The nanobody covered a surface of a DUF2442 domain-containing protein from unclassified Candidatus Hydrogenedentes, made up of a short helix, the segments flanking it and the chain running toward the C-terminus. All structures and outcomes here were computed, and none was measured.

Target sequence: MIRIVEAKAHDDYTVSLVFEDGVQGVVDLSHLKDKGLFHAWSDKTFFLSLQLGGDGALRWGEDIEICPDALYLRVTGKTPEDLFSIPIPETTHA

Starting nanobody: QVQLQESGGGLVQAGGSLRLSCAASGNTRSIDLMGWYRQAPGKEREFVAGILSGLDFYADSVKGRFTISRDNAKNTVYLQMNSLKPEDTAVYYCAARDRRTRTNYWGQGTQVTVSS

In silico complex, binder last:
């Protein structure tokens, strides 16, 4: 699991990130604020209270945590297909 | 051991909608990434959608038409498929990753057929 080493939340529901491998970028999280536990981000002071956990994940209070892998995919523009170790099934029958 | 059971597939006319479900059971405490792949006849299995920590990810071919969601209490992931096209015809497979062991689990698949 890749670790985040720097994170900062901004007023526009974006987060600036630096990962341990030197990758960095900004992730827009604004579309999440209407979903489930992320409704708590409607309080912008709470969103800005983002903390970096000891495991390298992003945290807001006790209940909201975002896995660094998800943020890494977002920053790099990749999908999680590389995180699924998928053997391609192939039959050698004629 | 984790078992994945898909449901909700079927036959639908182009422009229609279907909702797929995938329930995970067994030792699910370390399951973090869940998602959907599909395989059309004669084609390779391709990524459709995934969800990790509430962040959703989509293949370009389904963006804006498909929505993935997850009910953590039920360990169930859903795929809402709207504006279906004949090229969406495939067997849809649920997938899950165990974060701790890095083991991937797959369902048996559910057929989705979109008629023109």
């Amino acid at each position: 699991m890749i670790r985040i080493v720097e994170a900062k939340a901004h007023d526009d529901y974006t987060v600036s990130l630096v990962f341990e491998d030197g990758v960095q970028g900004v992730v827009d999280l604004s579309h999440l604020k209407d979903k489930g536990l992320f409704h708590a981000w409607s309080d912008k002071t709470f969103f800005l209270s983002l903390q970096l956990g000891g495991d390298g994940a992003l945290r807001w209070g006790e209940d909201i945590e975002i896995c660094p892998d998800a943020l890494y995919l977002r920053v790099t523009g990749k999908t999680p297909e590389d995180l699924f170790s998928i053997p391609i099934p192939e039959t050698t029958h004629a | 051991q984790v078992q994945l059971q898909e449901s909700g597939g079927g036959l639908v006319q182009a422009g229609g909608s279907l909702r797929l479900s995938c329930a995970a059971s067994g030792n699910t405490r370390s399951i973090d990434l869940m998602g959907w792949y599909r395989q059309a006849p004669g084609k390779e299995r391709e990524f459709v959608a995934g969800i990790l920590s509430g962040l959703d990810f989509y293949a370009d071919s389904v963006k804006g038409r498909f929505t993935i969601s997850r009910d953590n209490a039920k360990n169930t992931v859903y795929l809402q498929m709207n504006s279906l096209k004949p090229e969406d015809t495939a067997v849809y497979y649920c997938a899950a990753r165990d974060r701790r062991t890095r083991t991937n689990y797959w369902g048996q698949g559910t057929q989705v057929t979109v008629s023109s």

Numbering is sequential along each chain and follows no antibody scheme. At the start, CDR2 lay along the target's I66 to R74, while CDR1, CDR3 and the framework gathered around its T79 to I86. Each design was made from, and compared with, the best so far, called the reference.

## Design 1: D56N

With D56N in CDR2, predicted binding deteriorated. The aspartate had made both a salt bridge and a backbone hydrogen bond to target R74. Asparagine kept only the hydrogen bond, so the lost charge was the likely cost. The starting design remained the reference.

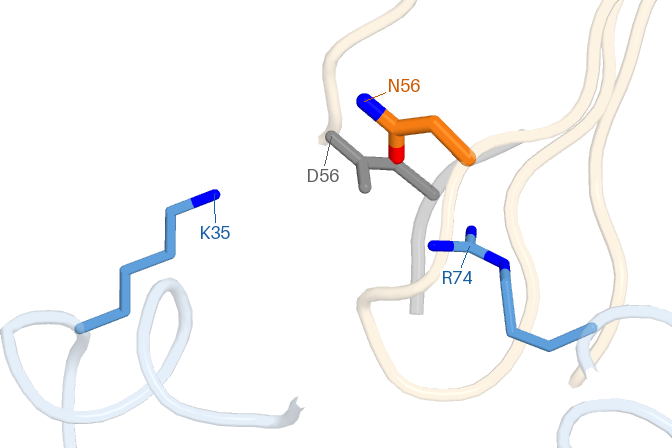
D56N with target K35 and R74, showing the old side chain in gray, the new one in orange and target residues in blue. The close-ups each come from a single predicted structure, whose polar contacts are dashed; the description keeps to bonds found in a majority of the models.

## Design 2: N104T

N104T in CDR3 tightened the modelled hold on the target. Like asparagine, threonine packed against target F84 and hydrogen-bonded to the S85 backbone, but it also packed against S85, perhaps helped by its methyl group. Framework Y37 gained a hydrogen bond to the target's E81 backbone. This became the reference.

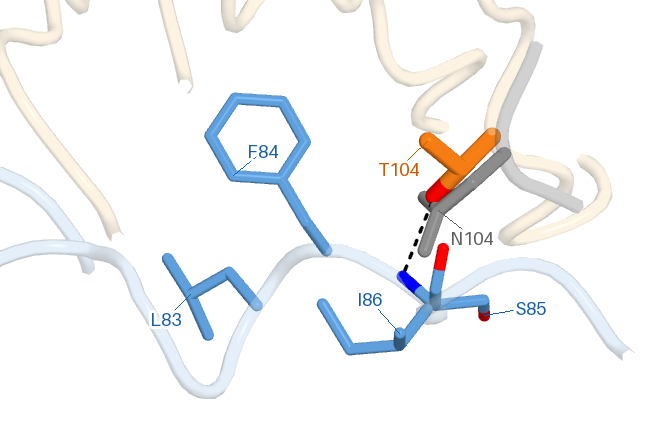
N104T beside target L83, F84, S85 and I86.

## Design 3: R97S

The model suggested that R97S in CDR3 lowered affinity. Arginine had paired with target D69 and lain against L83, whereas serine reached only F84. In this setting, nothing apparently made up for the salt bridge, and arginine stayed.

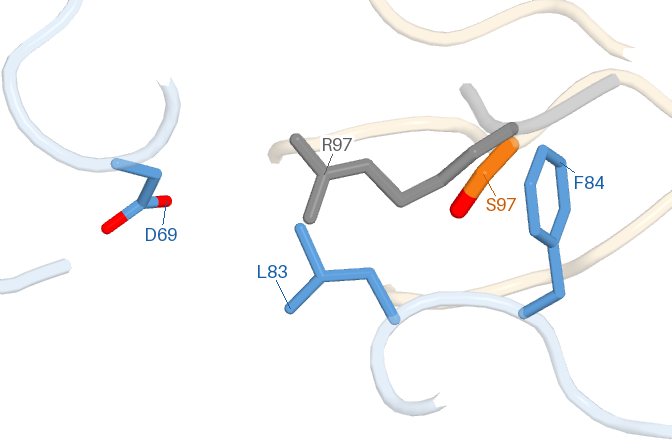
R97S with target D69, L83 and F84.

## Design 4: L52I

When L52I was introduced into CDR2, predicted binding weakened sharply. Isoleucine kept leucine's contacts with target C67 and A70 but lost D69. The two are equally large and hydrophobic, so branching next to the backbone probably suited the site poorly. The mutation was dropped.

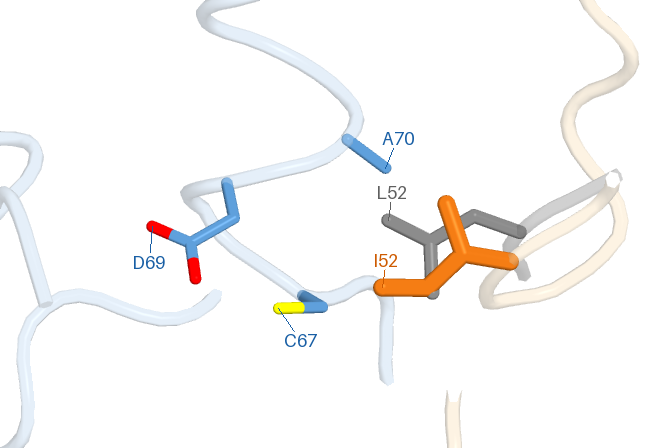
L52I against target C67, D69 and A70.

## Design 5: G50Y

The G50Y variant was predicted to associate far less readily than the reference. This CDR2 glycine had only grazed target P80. Tyrosine packed against it, but binder L33 lost P80 and L83, and Y37 lost its hydrogen bond to E81. The ring seemed to crowd out its neighbours, and glycine stayed.

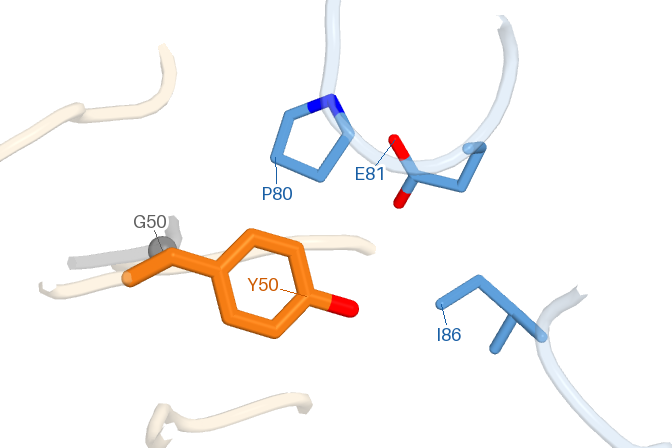
G50Y with target P80, E81 and I86.

## Design 6: R97K

Adding R97K made the expected binding weaker. Lysine packed against target L83 and F84 and hydrogen-bonded to the L83 backbone, but the salt bridge to D69 was gone. Positive charge alone evidently did not reproduce arginine's reach and geometry, so the reference stood.

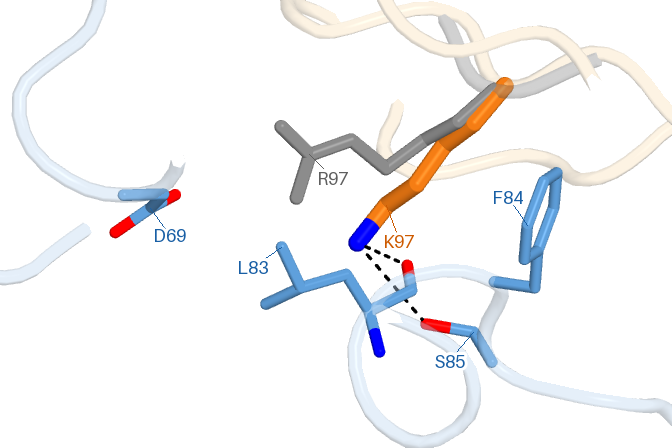
R97K among target D69, L83, F84 and S85.

## Design 7: D32E

With D32E in CDR1, computed binding declined. The aspartate had no stable target contact, and glutamate merely brushed C67. The cost was probably indirect: despite some new backbone hydrogen bonds, binder R97 lost its salt bridge to D69 and T104 let go of S85. The mutation was discarded.

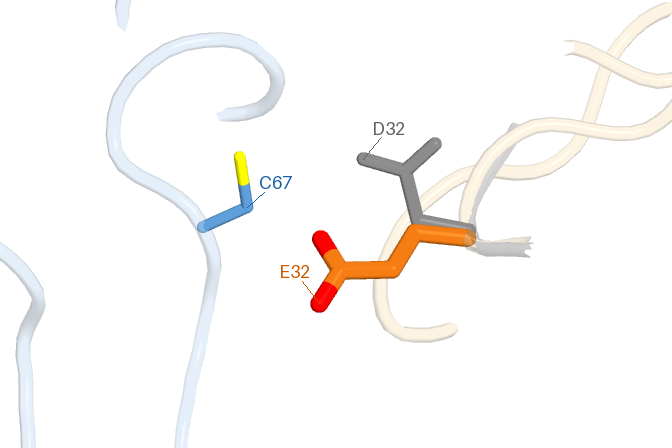
D32E near target C67.

## Design 8: T104P

T104P loosened the modelled hold. Threonine's contacts with target F84 and S85 disappeared, plausibly because proline cannot donate a hydrogen bond and constrains the backbone. A new salt bridge from binder R102 to target D69 did not compensate, and threonine stayed.

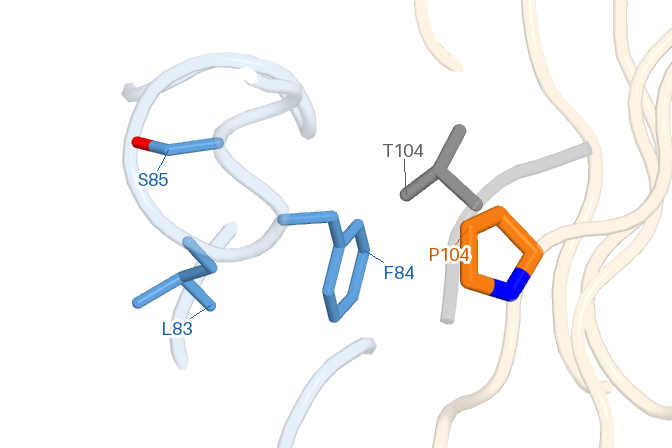
T104P with target L83, F84 and S85.

## Design 9: L55F

The model put affinity lower with L55F in CDR2. Leucine had rested on target A70 and R74, and phenylalanine added V27, L29, H31, L32 and L71, while binder S53 lost I66. The larger ring may have unsettled the loop, though the contacts did not clearly explain the result. Leucine was retained.

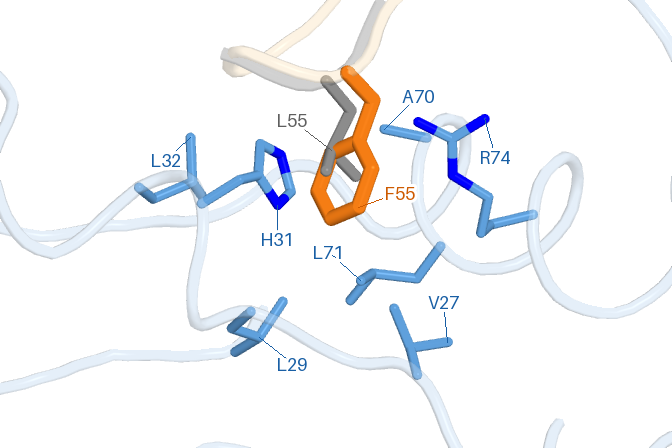
L55F among target V27, L29, H31, L32, A70, L71 and R74.

## Design 10: L52F, G54A and R97S

When L52F, G54A and R97S were introduced together, predicted binding improved. F52 kept leucine's contacts and extended to the hydrophobic target residues L73 and L83. A54 packed against target L32 and F38, where glycine had only skimmed H31 and L32.

S97 gave up the D69 salt bridge, instead hydrogen-bonding to the target's L83 backbone and touching F84. Binder R99 now paired with D69, which may explain why a mutation unfavourable alone was tolerated here. No single mutation could be credited, and all three entered the reference.

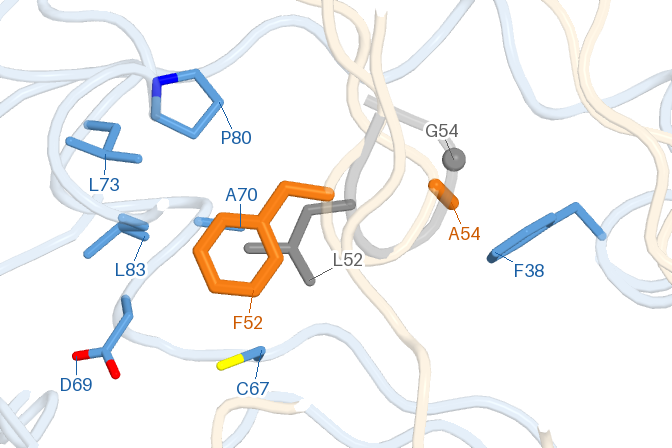
L52F and G54A with target F38, C67, D69, A70, L73, P80 and L83.

## Design 11: D98V

The D98V variant was predicted to associate much less readily. Neither residue at this CDR3 position made a lasting target contact, yet binder T104 lost its packing against S85, and W106 lost its contacts with S85 and P87. The aspartate may have supported the loop's shape, and it was kept.

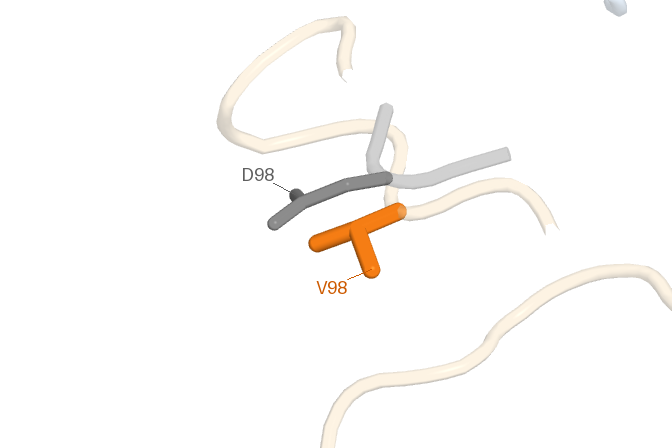
D98V, with no target residue close enough to be drawn.

## Design 12: S53G

Adding S53G in CDR2 made the expected binding far weaker, and the model could not place the nanobody reliably. Serine had packed against target C67 and hydrogen-bonded to its backbone. Glycine presumably removed that anchor and made the loop more flexible, so serine stayed.

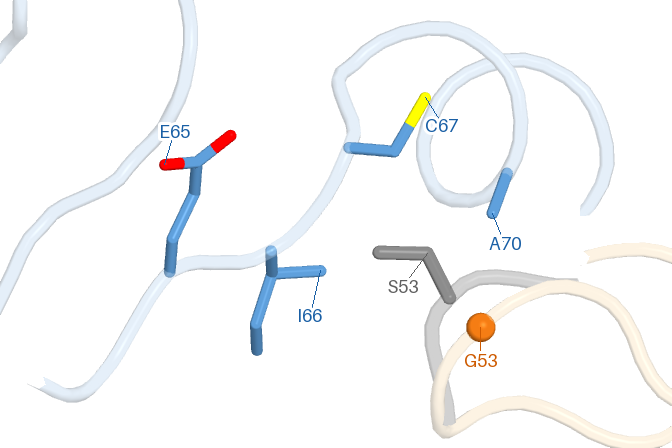
S53G with target E65, I66, C67 and A70.

## Design 13: M34F

With M34F in CDR1, predicted binding improved. Both side chains made only glancing contact with target F84, although framework R45 newly packed against P87. The contacts left the gain largely unexplained; better packing inside the nanobody was one possibility. This became the reference.

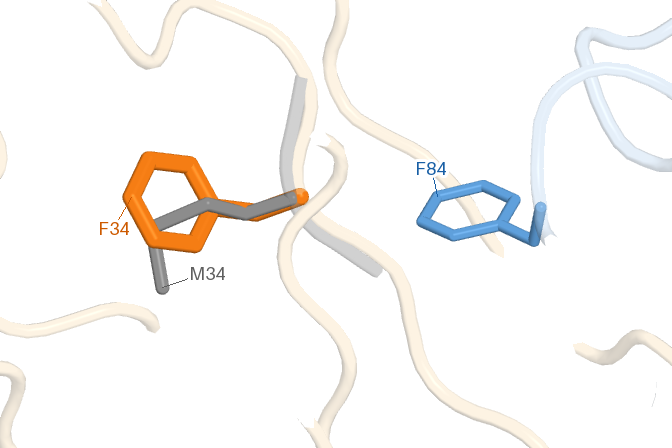
M34F near target F84.

## Design 14: F52V

F52V greatly loosened the modelled hold. Valine touched target A70 and P80 but gave up C67, D69, L73 and L83. It was probably too short for the site, and it shared isoleucine's branching next to the backbone. Phenylalanine stayed.

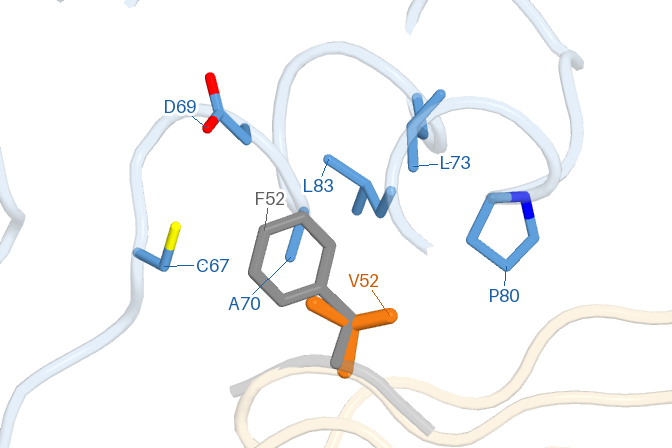
F52V with target C67, D69, A70, L73, P80 and L83.

## Design 15: F52N

The model suggested that F52N left affinity far lower, and no trustworthy binding arrangement emerged. A small polar amide was presumably a poor substitute for a ring lying against target A70, L73 and L83. The reference was unchanged.

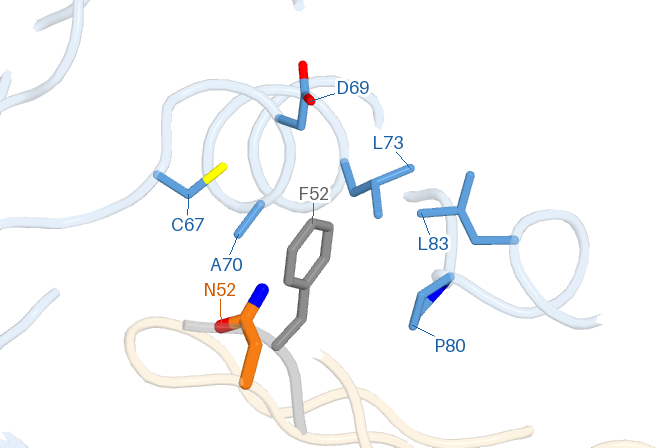
F52N laid onto the earlier design's pose, with target C67, D69, A70, L73, P80 and L83.

## Design 16: F57Y, S97V and T104L

When F57Y, S97V and T104L were introduced, predicted binding weakened greatly. In CDR2, Y57 gained a hydrogen bond to the target's A70 backbone but lost R74. V97 and L104 still touched target F84 but, lacking hydroxyls, lost the hydrogen bonds to the L83 and S85 backbone. Binder W106 also lost its bond to S85. These polar losses were a plausible cause, but the mutations' effects could not be separated, and none was kept.

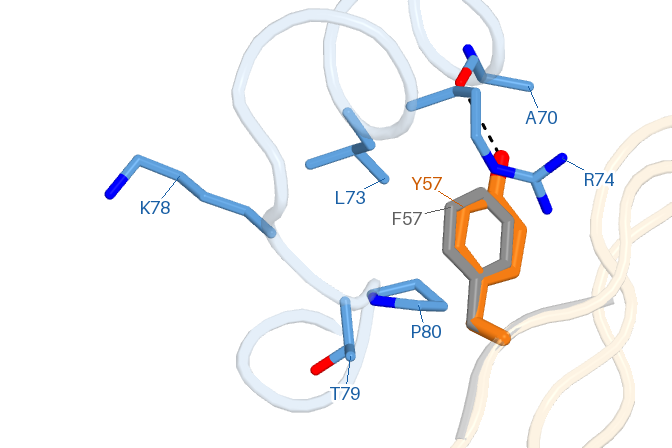
F57Y with target A70, L73, R74, K78, T79 and P80.

## Design 17: L55N

The L55N variant was predicted to associate far less readily, and its placement on the target was uncertain. Leucine had packed against target A70, L71 and R74. With phenylalanine also unfavourable, the site seemed to prefer a medium-sized hydrophobic side chain, and leucine stayed.

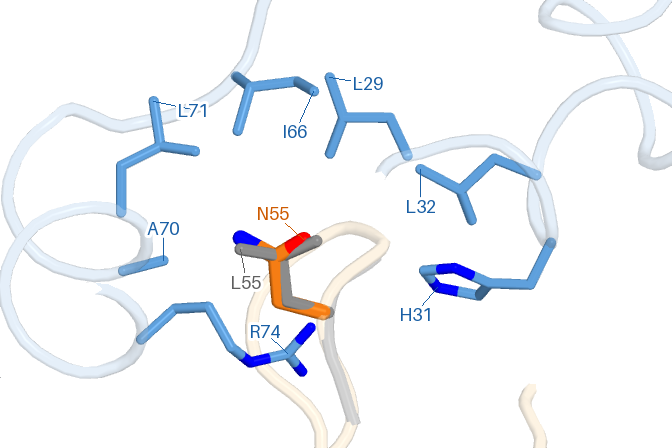
L55N laid onto the earlier design's pose, with target L29, H31, L32, I66, A70, L71 and R74.

## Design 18: G35H, A96K and R102Y

Adding G35H, A96K and R102Y made the expected binding much weaker. The original residues had only grazed target F84 or S85. H35 now packed against I86 and Y102 against F84, while K96 had no stable contact. The nanobody shifted, its L33 losing target L83 and its Y37 losing F84 and the E81 hydrogen bond. Added bulk may have displaced it, though no mutation could be singled out, and all were dropped.

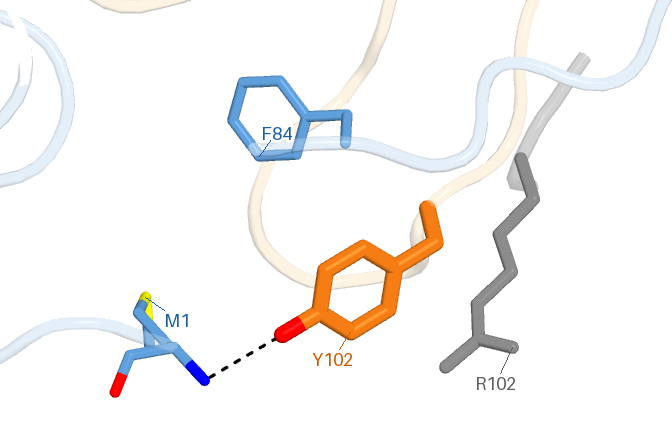
R102Y with target M1 and F84.

## What the target wanted

Design 13 was the best overall, carrying M34F, L52F, G54A, R97S and N104T. Its modelled interface was confident, and its predicted binding was far better than the starting design's.

Final nanobody: QVQLQESGGGLVQAGGSLRLSCAASGNTRSIDLFGWYRQAPGKEREFVAGIFSALDFYADSVKGRFTISRDNAKNTVYLQMNSLKPEDTAVYYCAASDRRTRTTYWGQGTQVTVSS

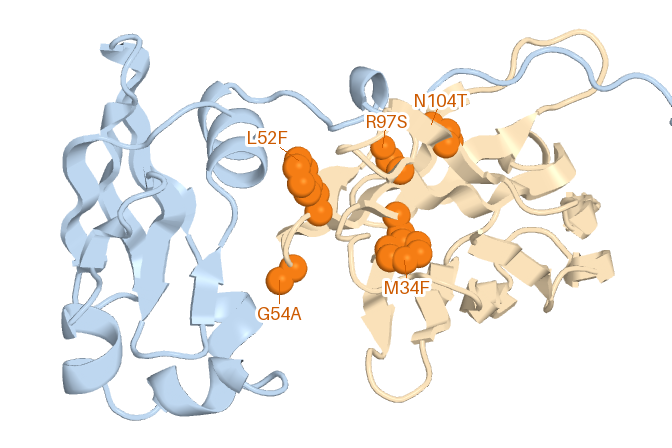
The final complex, with the target in pale blue, the binder in pale orange and side chains differing from the start as orange spheres.

The predictions favoured a closely fitted CDR2 along the target's C67 to R74. That meant a large hydrophobic side chain at binder position 52, serine at 53 to bond to the C67 backbone, leucine at 55 and an acid at 56 facing R74. The best design also set A54 against target L32 and F38.

Around target P80 to P87, binder L33, Y37, F47, F57 and W106 supplied hydrophobic packing, while the small hydroxyl side chains S97 and T104 bonded to the target backbone. The favoured designs kept an arginine, at 97 or 99, paired with target D69. Binder F34, D32 and D98 were preferred despite little or no direct contact.

The predictions argued against beta-branched or small polar residues at 52, glycine at 53, phenylalanine or asparagine at 55, bulk at 50 and proline at 104. Extra contacts tended not to pay when established ones were lost.